The target is a bacterial RelE/StbE family addiction module toxin.

Target sequence: MKIVFSEKAEKQFLKLDHPIQKQIQKFVKRLEQTKNPRETGKMLVGNLLGFWRYRVGDYRLICRIQDKELVIIVVEVGHRRKVYASR

Starting nanobody sequence: EVQLVESGGGVVQPGRSLRLSCAASGFLFAIMYMHWVRQAPGKGLEWIGNIYMGGTTNYNPSLKSLVTISRDDSTNTLYLQMNSLRAEDTAIYYCAKGSADDSRYYYRLIMSYWGKGTLVTVSS

Predicted complex (target, then binder):
Amino acid sequence: MKIVFSEKAEKQFLKLDHPIQKQIQKFVKRLEQTKNPRETGKMLVGNLLGFWRYRVGDYRLICRIQDKELVIIVVEVGHRRKVYASR
Amino acid sequence: EVQLVESGGGVVQPGRSLRLSCAASGFLFAIMYMHWVRQAPGKGLEWIGNIYMGGTTNYNPSLKSLVTISRDDSTNTLYLQMNSLRAEDTAIYYCAKGSADDSRYYYRLIMSYWGKGTLVTVSS
């Protein structure tokens, strides 16, 4: 799976502390190697229907998975309290 | 702040090889697409190729036999190796950072930030 960032997600990522950036980098490298992108994470509902969420510590990656292109687009990166309340 | 600084350009004789470098900072280099593009005098932009996380490359078919793109994620450096240079390879060479276009309809890779370029002159 190819992992690409939108400009919005990139800007959000760059505002994160370096330790968080490295954690997300490690997660993204591992996710790139997966054969099943939905093996982890969770489908979002409501206004975010059609998006997939991955968790990295207290942070969330909001993604669009394009199965035919074998691409995961990271559209938003943020702290769980700001991006989406999850339980 | 995103910065891309190309280097290694100069005057080189036909038939020789040249390696260009692009020093990157201010973004997560290791997981981004990186591109090389050139512009010959009086001509439009010509895409040379790109490289993805893990080293997978794509090339302009017309240049594929002449160029090699590589990356060193430990130094955040992108490279372009050019072989058997000809006068027609005289150009300003740019590196560029890729991003996903977040259009509703299609995934598209775009070049969201560009370096200032390095001049390569192939001349006797």

All structures and binding changes described here are computed predictions, not measurements.

## Trial 1: Y52Q

The starting nanobody, numbered sequentially, is the first incumbent, or running best. Its CDR2 residue Y52 lies against target K2 and hydrogen-bonds to the backbone of target I3. Provided Y52Q is present, the binder's hold is predicted to loosen. No reliable pose emerges, but glutamine may lack the broad surface that the ring offers the lysine.

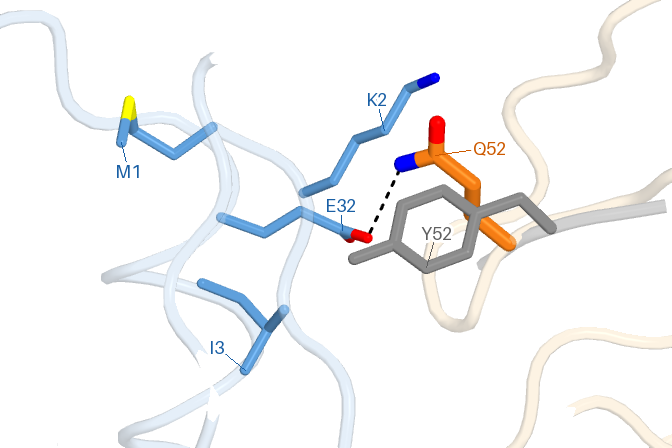
Y52Q near target K2, I3 and E32, with the old side chain gray, the new one orange and target residues blue. Only one of the repeated predictions is pictured each time, with dashes for its possible hydrogen bonds; the description keeps to bonds found in a majority of the models.

## Trial 2: I31L

In CDR1, I31 touches target F5, Q25, V28 and K29. Following I31L, the modelled complex shows essentially unchanged binding, and the incumbent stays. Leucine keeps those partners, probably because it is similarly sized and hydrophobic, although binder M53 loses contact with target K29 and E32.

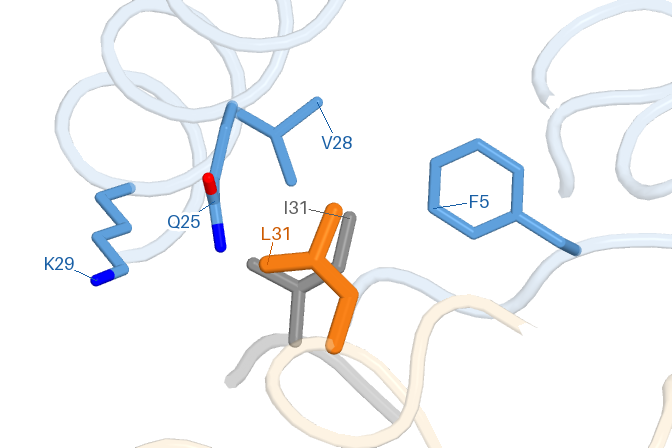
I31L with target F5, Q25, V28 and K29.

## Trial 3: S112G

CDR3 residue S112 rests against target E7. The expected effect of S112G is that binding gets weaker. The variant cannot be placed with confidence. Removing the side chain may cost that contact and make the loop too flexible.

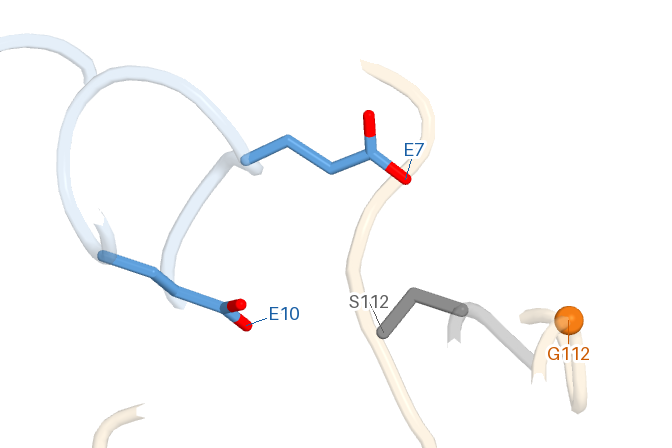
S112G beside target E7 and E10.

## Trial 4: A100Y

A100 in CDR3 contacts target V4 and forms a backbone-to-backbone hydrogen bond with target F5. As a result of A100Y, predicted affinity drops. The pose is uncertain, but a bulky ring plausibly keeps the two backbones from pairing.

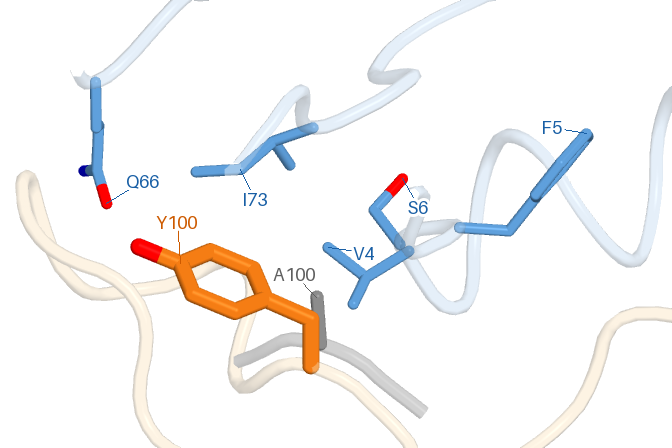
A100Y with target V4, F5, S6, Q66 and I73.

## Trial 5: L28Y

CDR1 residue L28 sits against F13 and Q25, both in target helices. With L28Y present, the binder's hold is predicted to tighten greatly, and this variant becomes the incumbent.

Y28 keeps both partners, reaches target Q21 and hydrogen-bonds to target Q25. A ring with a polar tip seems to suit this mixed aromatic and amide surface. Elsewhere, binder I31 trades target K29 for F13, and binder S99 and A100 gain contacts with the target's F5 backbone and S6, respectively. Binder Y52 loses its bond to target I3, and binder M53 leaves target E32.

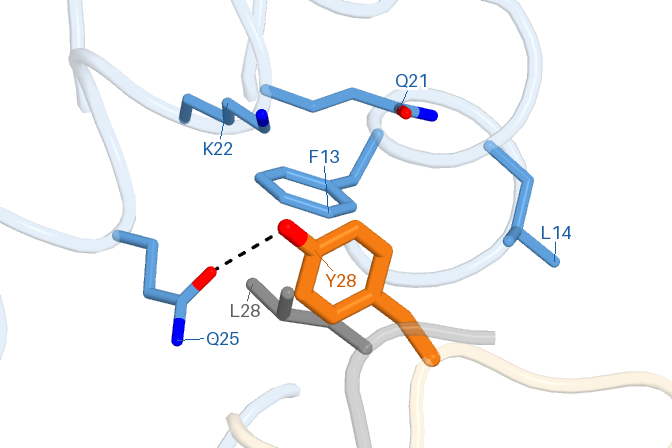
L28Y among target F13, L14, Q21, K22 and Q25.

## Trial 6: Y28W

The binder's Y28 now contacts target F13, Q21 and Q25, hydrogen-bonding to the last. Following Y28W, computed binding is severely impaired. No dependable pose results. Tryptophan lacks the hydroxyl and may be too wide for the site.

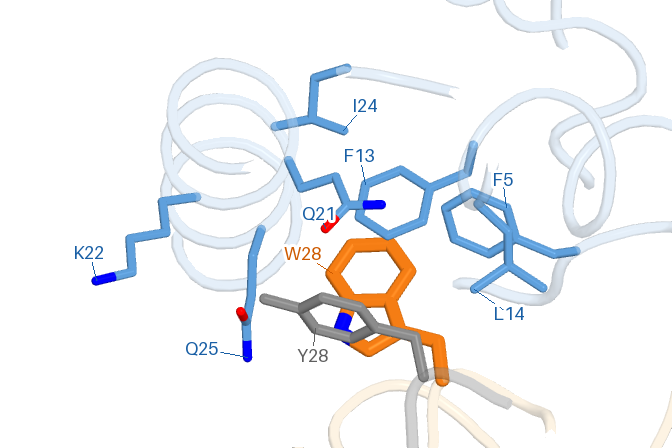
Y28W with target F13, Q21, I24 and Q25.

## Trial 7: I31F

The incumbent's I31 nestles against target F5, F13 and Q25. The predicted effect of I31F is that binding gets much weaker. The new contacts are unresolved. Since leucine is tolerated in trial 2, the ring's bulk is a likely cause.

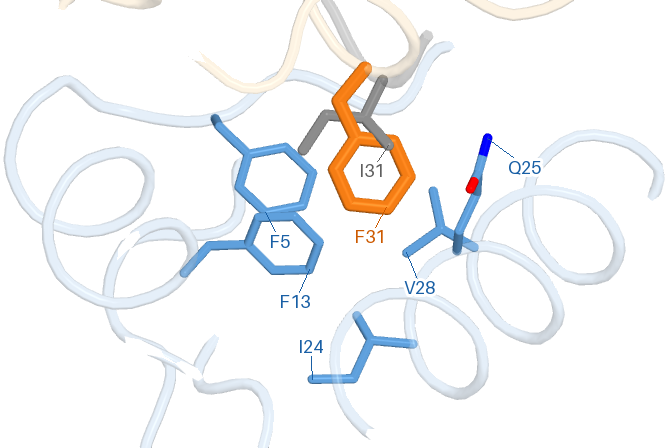
I31F among target F5, F13, I24, Q25 and V28.

## Trial 8: T56V and S112F

T56 in CDR2 only grazes target E32, and S112 in CDR3 now only brushes target E7. As a result of T56V and S112F together, much predicted affinity is lost. The pair yields no trustworthy pose. Both mutations put hydrophobic groups near carboxylates, which may be unfavorable, but their effects cannot be separated.

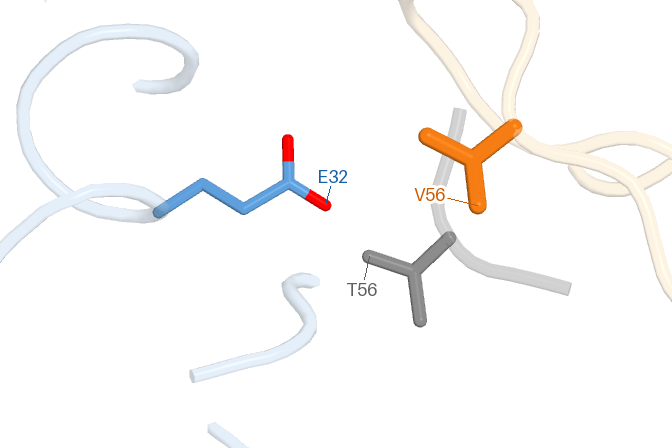
T56V beside target E32.

## Trial 9: M32N

CDR1 residue M32 lies against target F5 and E10. Provided M32N is present, the binder's hold is expected to stay about the same, and the mutation is not kept. N32 hydrogen-bonds to target E10 but leaves F5, so a polar contact may offset lost packing. Other contacts come and go around the interface.

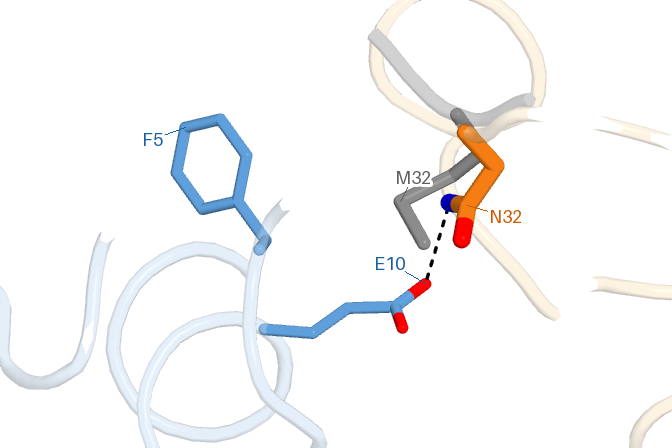
M32N with target F5 and E10.

## Trial 10: F27W

F27 in CDR1 makes only glancing contact with target E10. Following F27W, modelled binding is about unchanged, so F27 stays. W27 merely skims target E10 and L14, suggesting a peripheral position. Binder Y106 gains contacts with target Q66 and E69, while binder I31, M32 and M53 lose some packing.

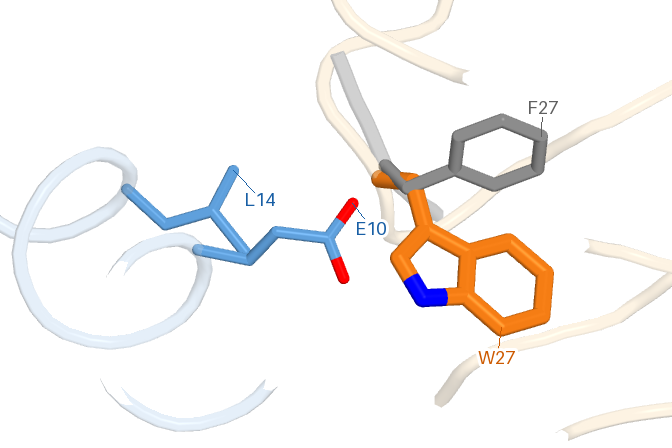
F27W near target E10 and L14.

## Trial 11: M53W

CDR2 residue M53 touches target I3, V28 and K29. The computed effect of M53W is that binding gets far weaker. W53 keeps those partners and adds a hydrogen bond to the target's I3 backbone, so local contacts do not explain the loss. Its bulk may shift the binder, whose Y28, S99 and A100 lose contacts with target Q25, F5 and S6, respectively.

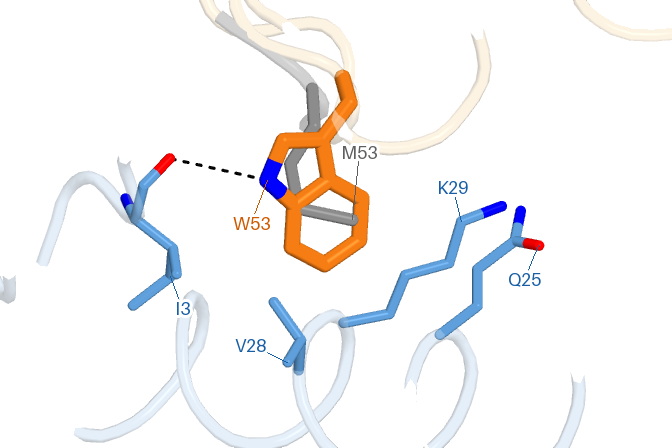
M53W with target I3, Q25, V28 and K29.

## Trial 12: G54K

G54 in CDR2 is just within reach of target E32. As a result of G54K, predicted affinity falls sharply. The bound arrangement is unclear. Although lysine complements the glutamate's charge, this turn may need glycine's small size or backbone freedom.

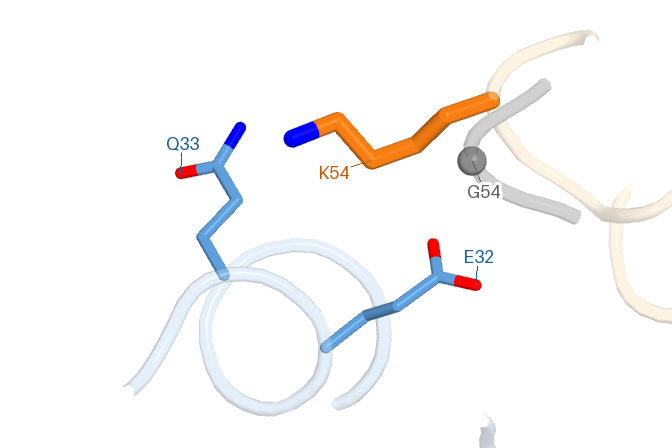
G54K near target E32 and Q33.

## Trial 13: S112N

Binder S112 still makes only faint contact with target E7. With S112N present, the binder's hold is predicted to tighten, giving a new incumbent. N112 hydrogen-bonds to target E7, and the backbone of binder G54 gains a bond to target E32. The amide probably reaches the carboxylate better than serine does, with a side-chain donor that glycine and phenylalanine lack.

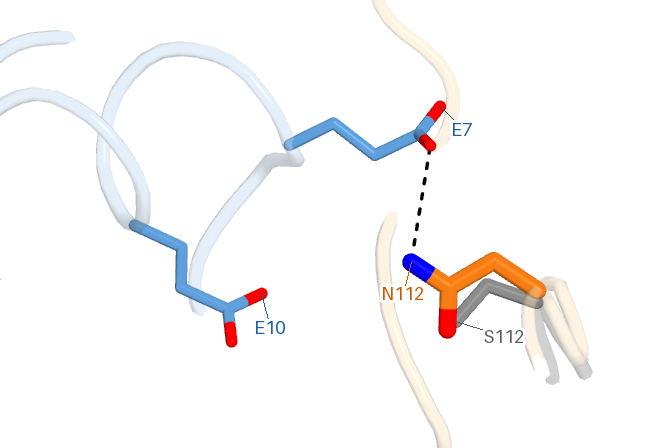
S112N beside target E7 and E10.

## Trial 14: M53S and L109Y

M53 in CDR2 contacts target I3, V28 and K29, while L109 in CDR3 rests on target V4. Following M53S and L109Y, the modelled complex shows improved binding, and both mutations join the incumbent.

S53 exchanges methionine's packing for a hydrogen bond to target E32. Y109 spreads over target V4, E69, V71 and I73 and hydrogen-bonds to E69. Salt bridges form from binder framework D73 to target K29 and from binder D102 to target R64, and binder T56 meets target K2. Less bulk at 53 and broader coverage at 109 could each help, but neither is tested alone.

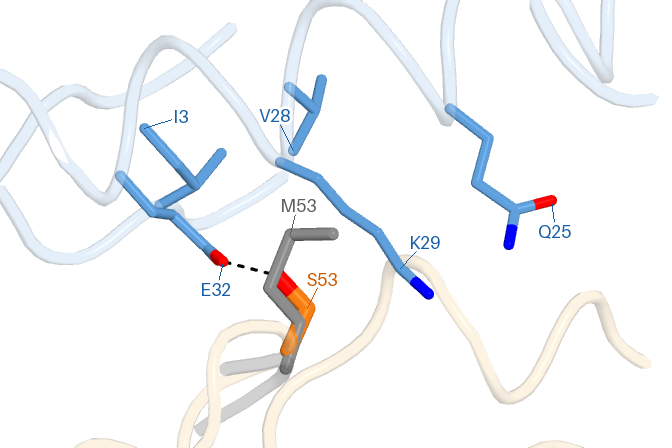
M53S with target I3, Q25, V28, K29 and E32.

## Trial 15: I31T

Binder I31 remains against target F5, F13 and Q25. The expected effect of I31T is that binding gets much weaker. No convincing pose is found. Threonine is probably too small and polar to sit well against the phenylalanines.

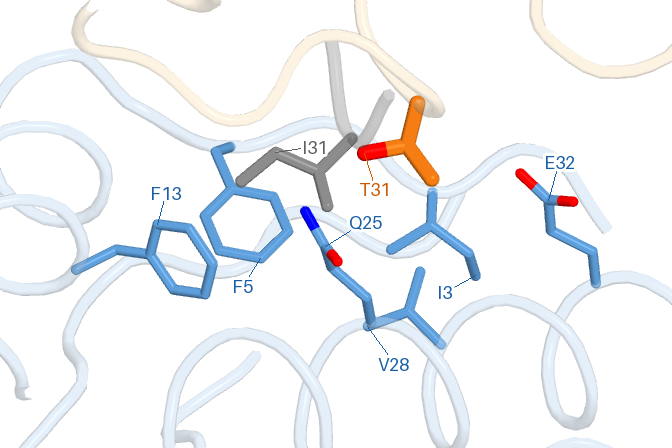
I31T among target F5, F13, Q25 and V28.

## Trial 16: T56Y

T56 in CDR2 now leans on target K2. As a result of T56Y, predicted affinity is neither appreciably gained nor lost, and the incumbent stands. Y56 touches the same lysine and finds no new partner, so its ring appears to add little.

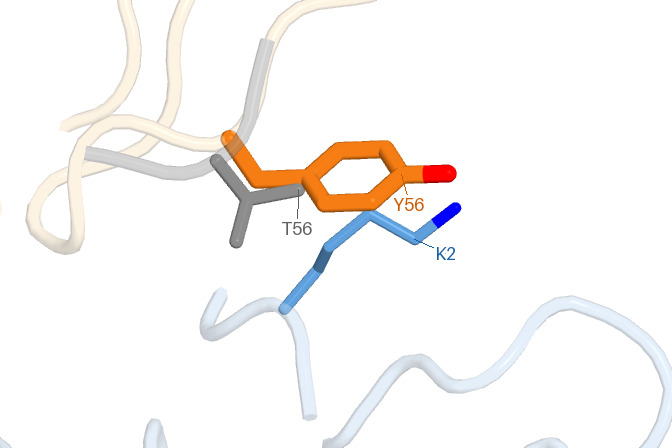
T56Y beside target K2.

## The final design

The best design carries L28Y, M53S, L109Y and N112 from S112N. It is predicted to bind far better than the start, with a confidently modelled interface.

Final sequence: EVQLVESGGGVVQPGRSLRLSCAASGFYFAIMYMHWVRQAPGKGLEWIGNIYSGGTTNYNPSLKSLVTISRDDSTNTLYLQMNSLRAEDTAIYYCAKGSADDSRYYYRYIMNYWGKGTLVTVSS

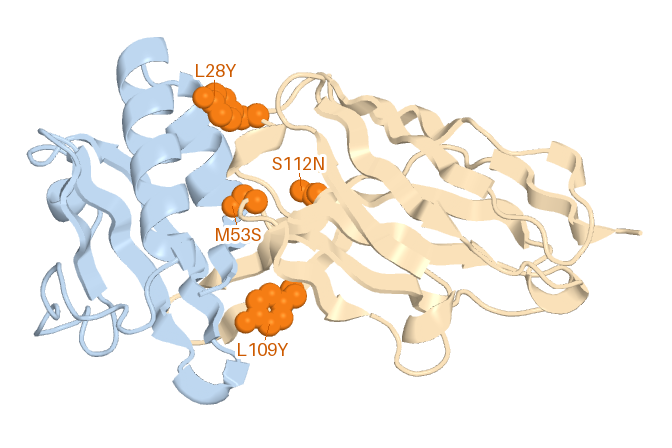
The whole final complex, with the target pale blue, the binder pale orange and side chains that differ from the start as orange spheres.

## What this target wants

At the target's F5, F13 and Q25 patch, the predictions favor a closely sized CDR1: tyrosine at 28 for packing and hydrogen bonding, and a medium aliphatic side chain at 31.

In CDR3, they favor a small residue at 100, where the backbones pair, and asparagine at 112 facing target E7. Binder K97 and D102 form salt bridges with target E10 and R64, though no trial tests them. Tyrosine at 109, over target V4, V71 and I73, is favored jointly with serine at CDR2 position 53. CDR2 also does best keeping Y52 against target K2 and G54 beside target E32.

Binder F27W, M32N and T56Y are tolerated without clear benefit. The predictions argue against tryptophan at 28 or 53, an aromatic or small polar residue at 31, glutamine at 52, bulk at 54 or 100, and glycine at 112. Across the series, fit appears to matter more than added size.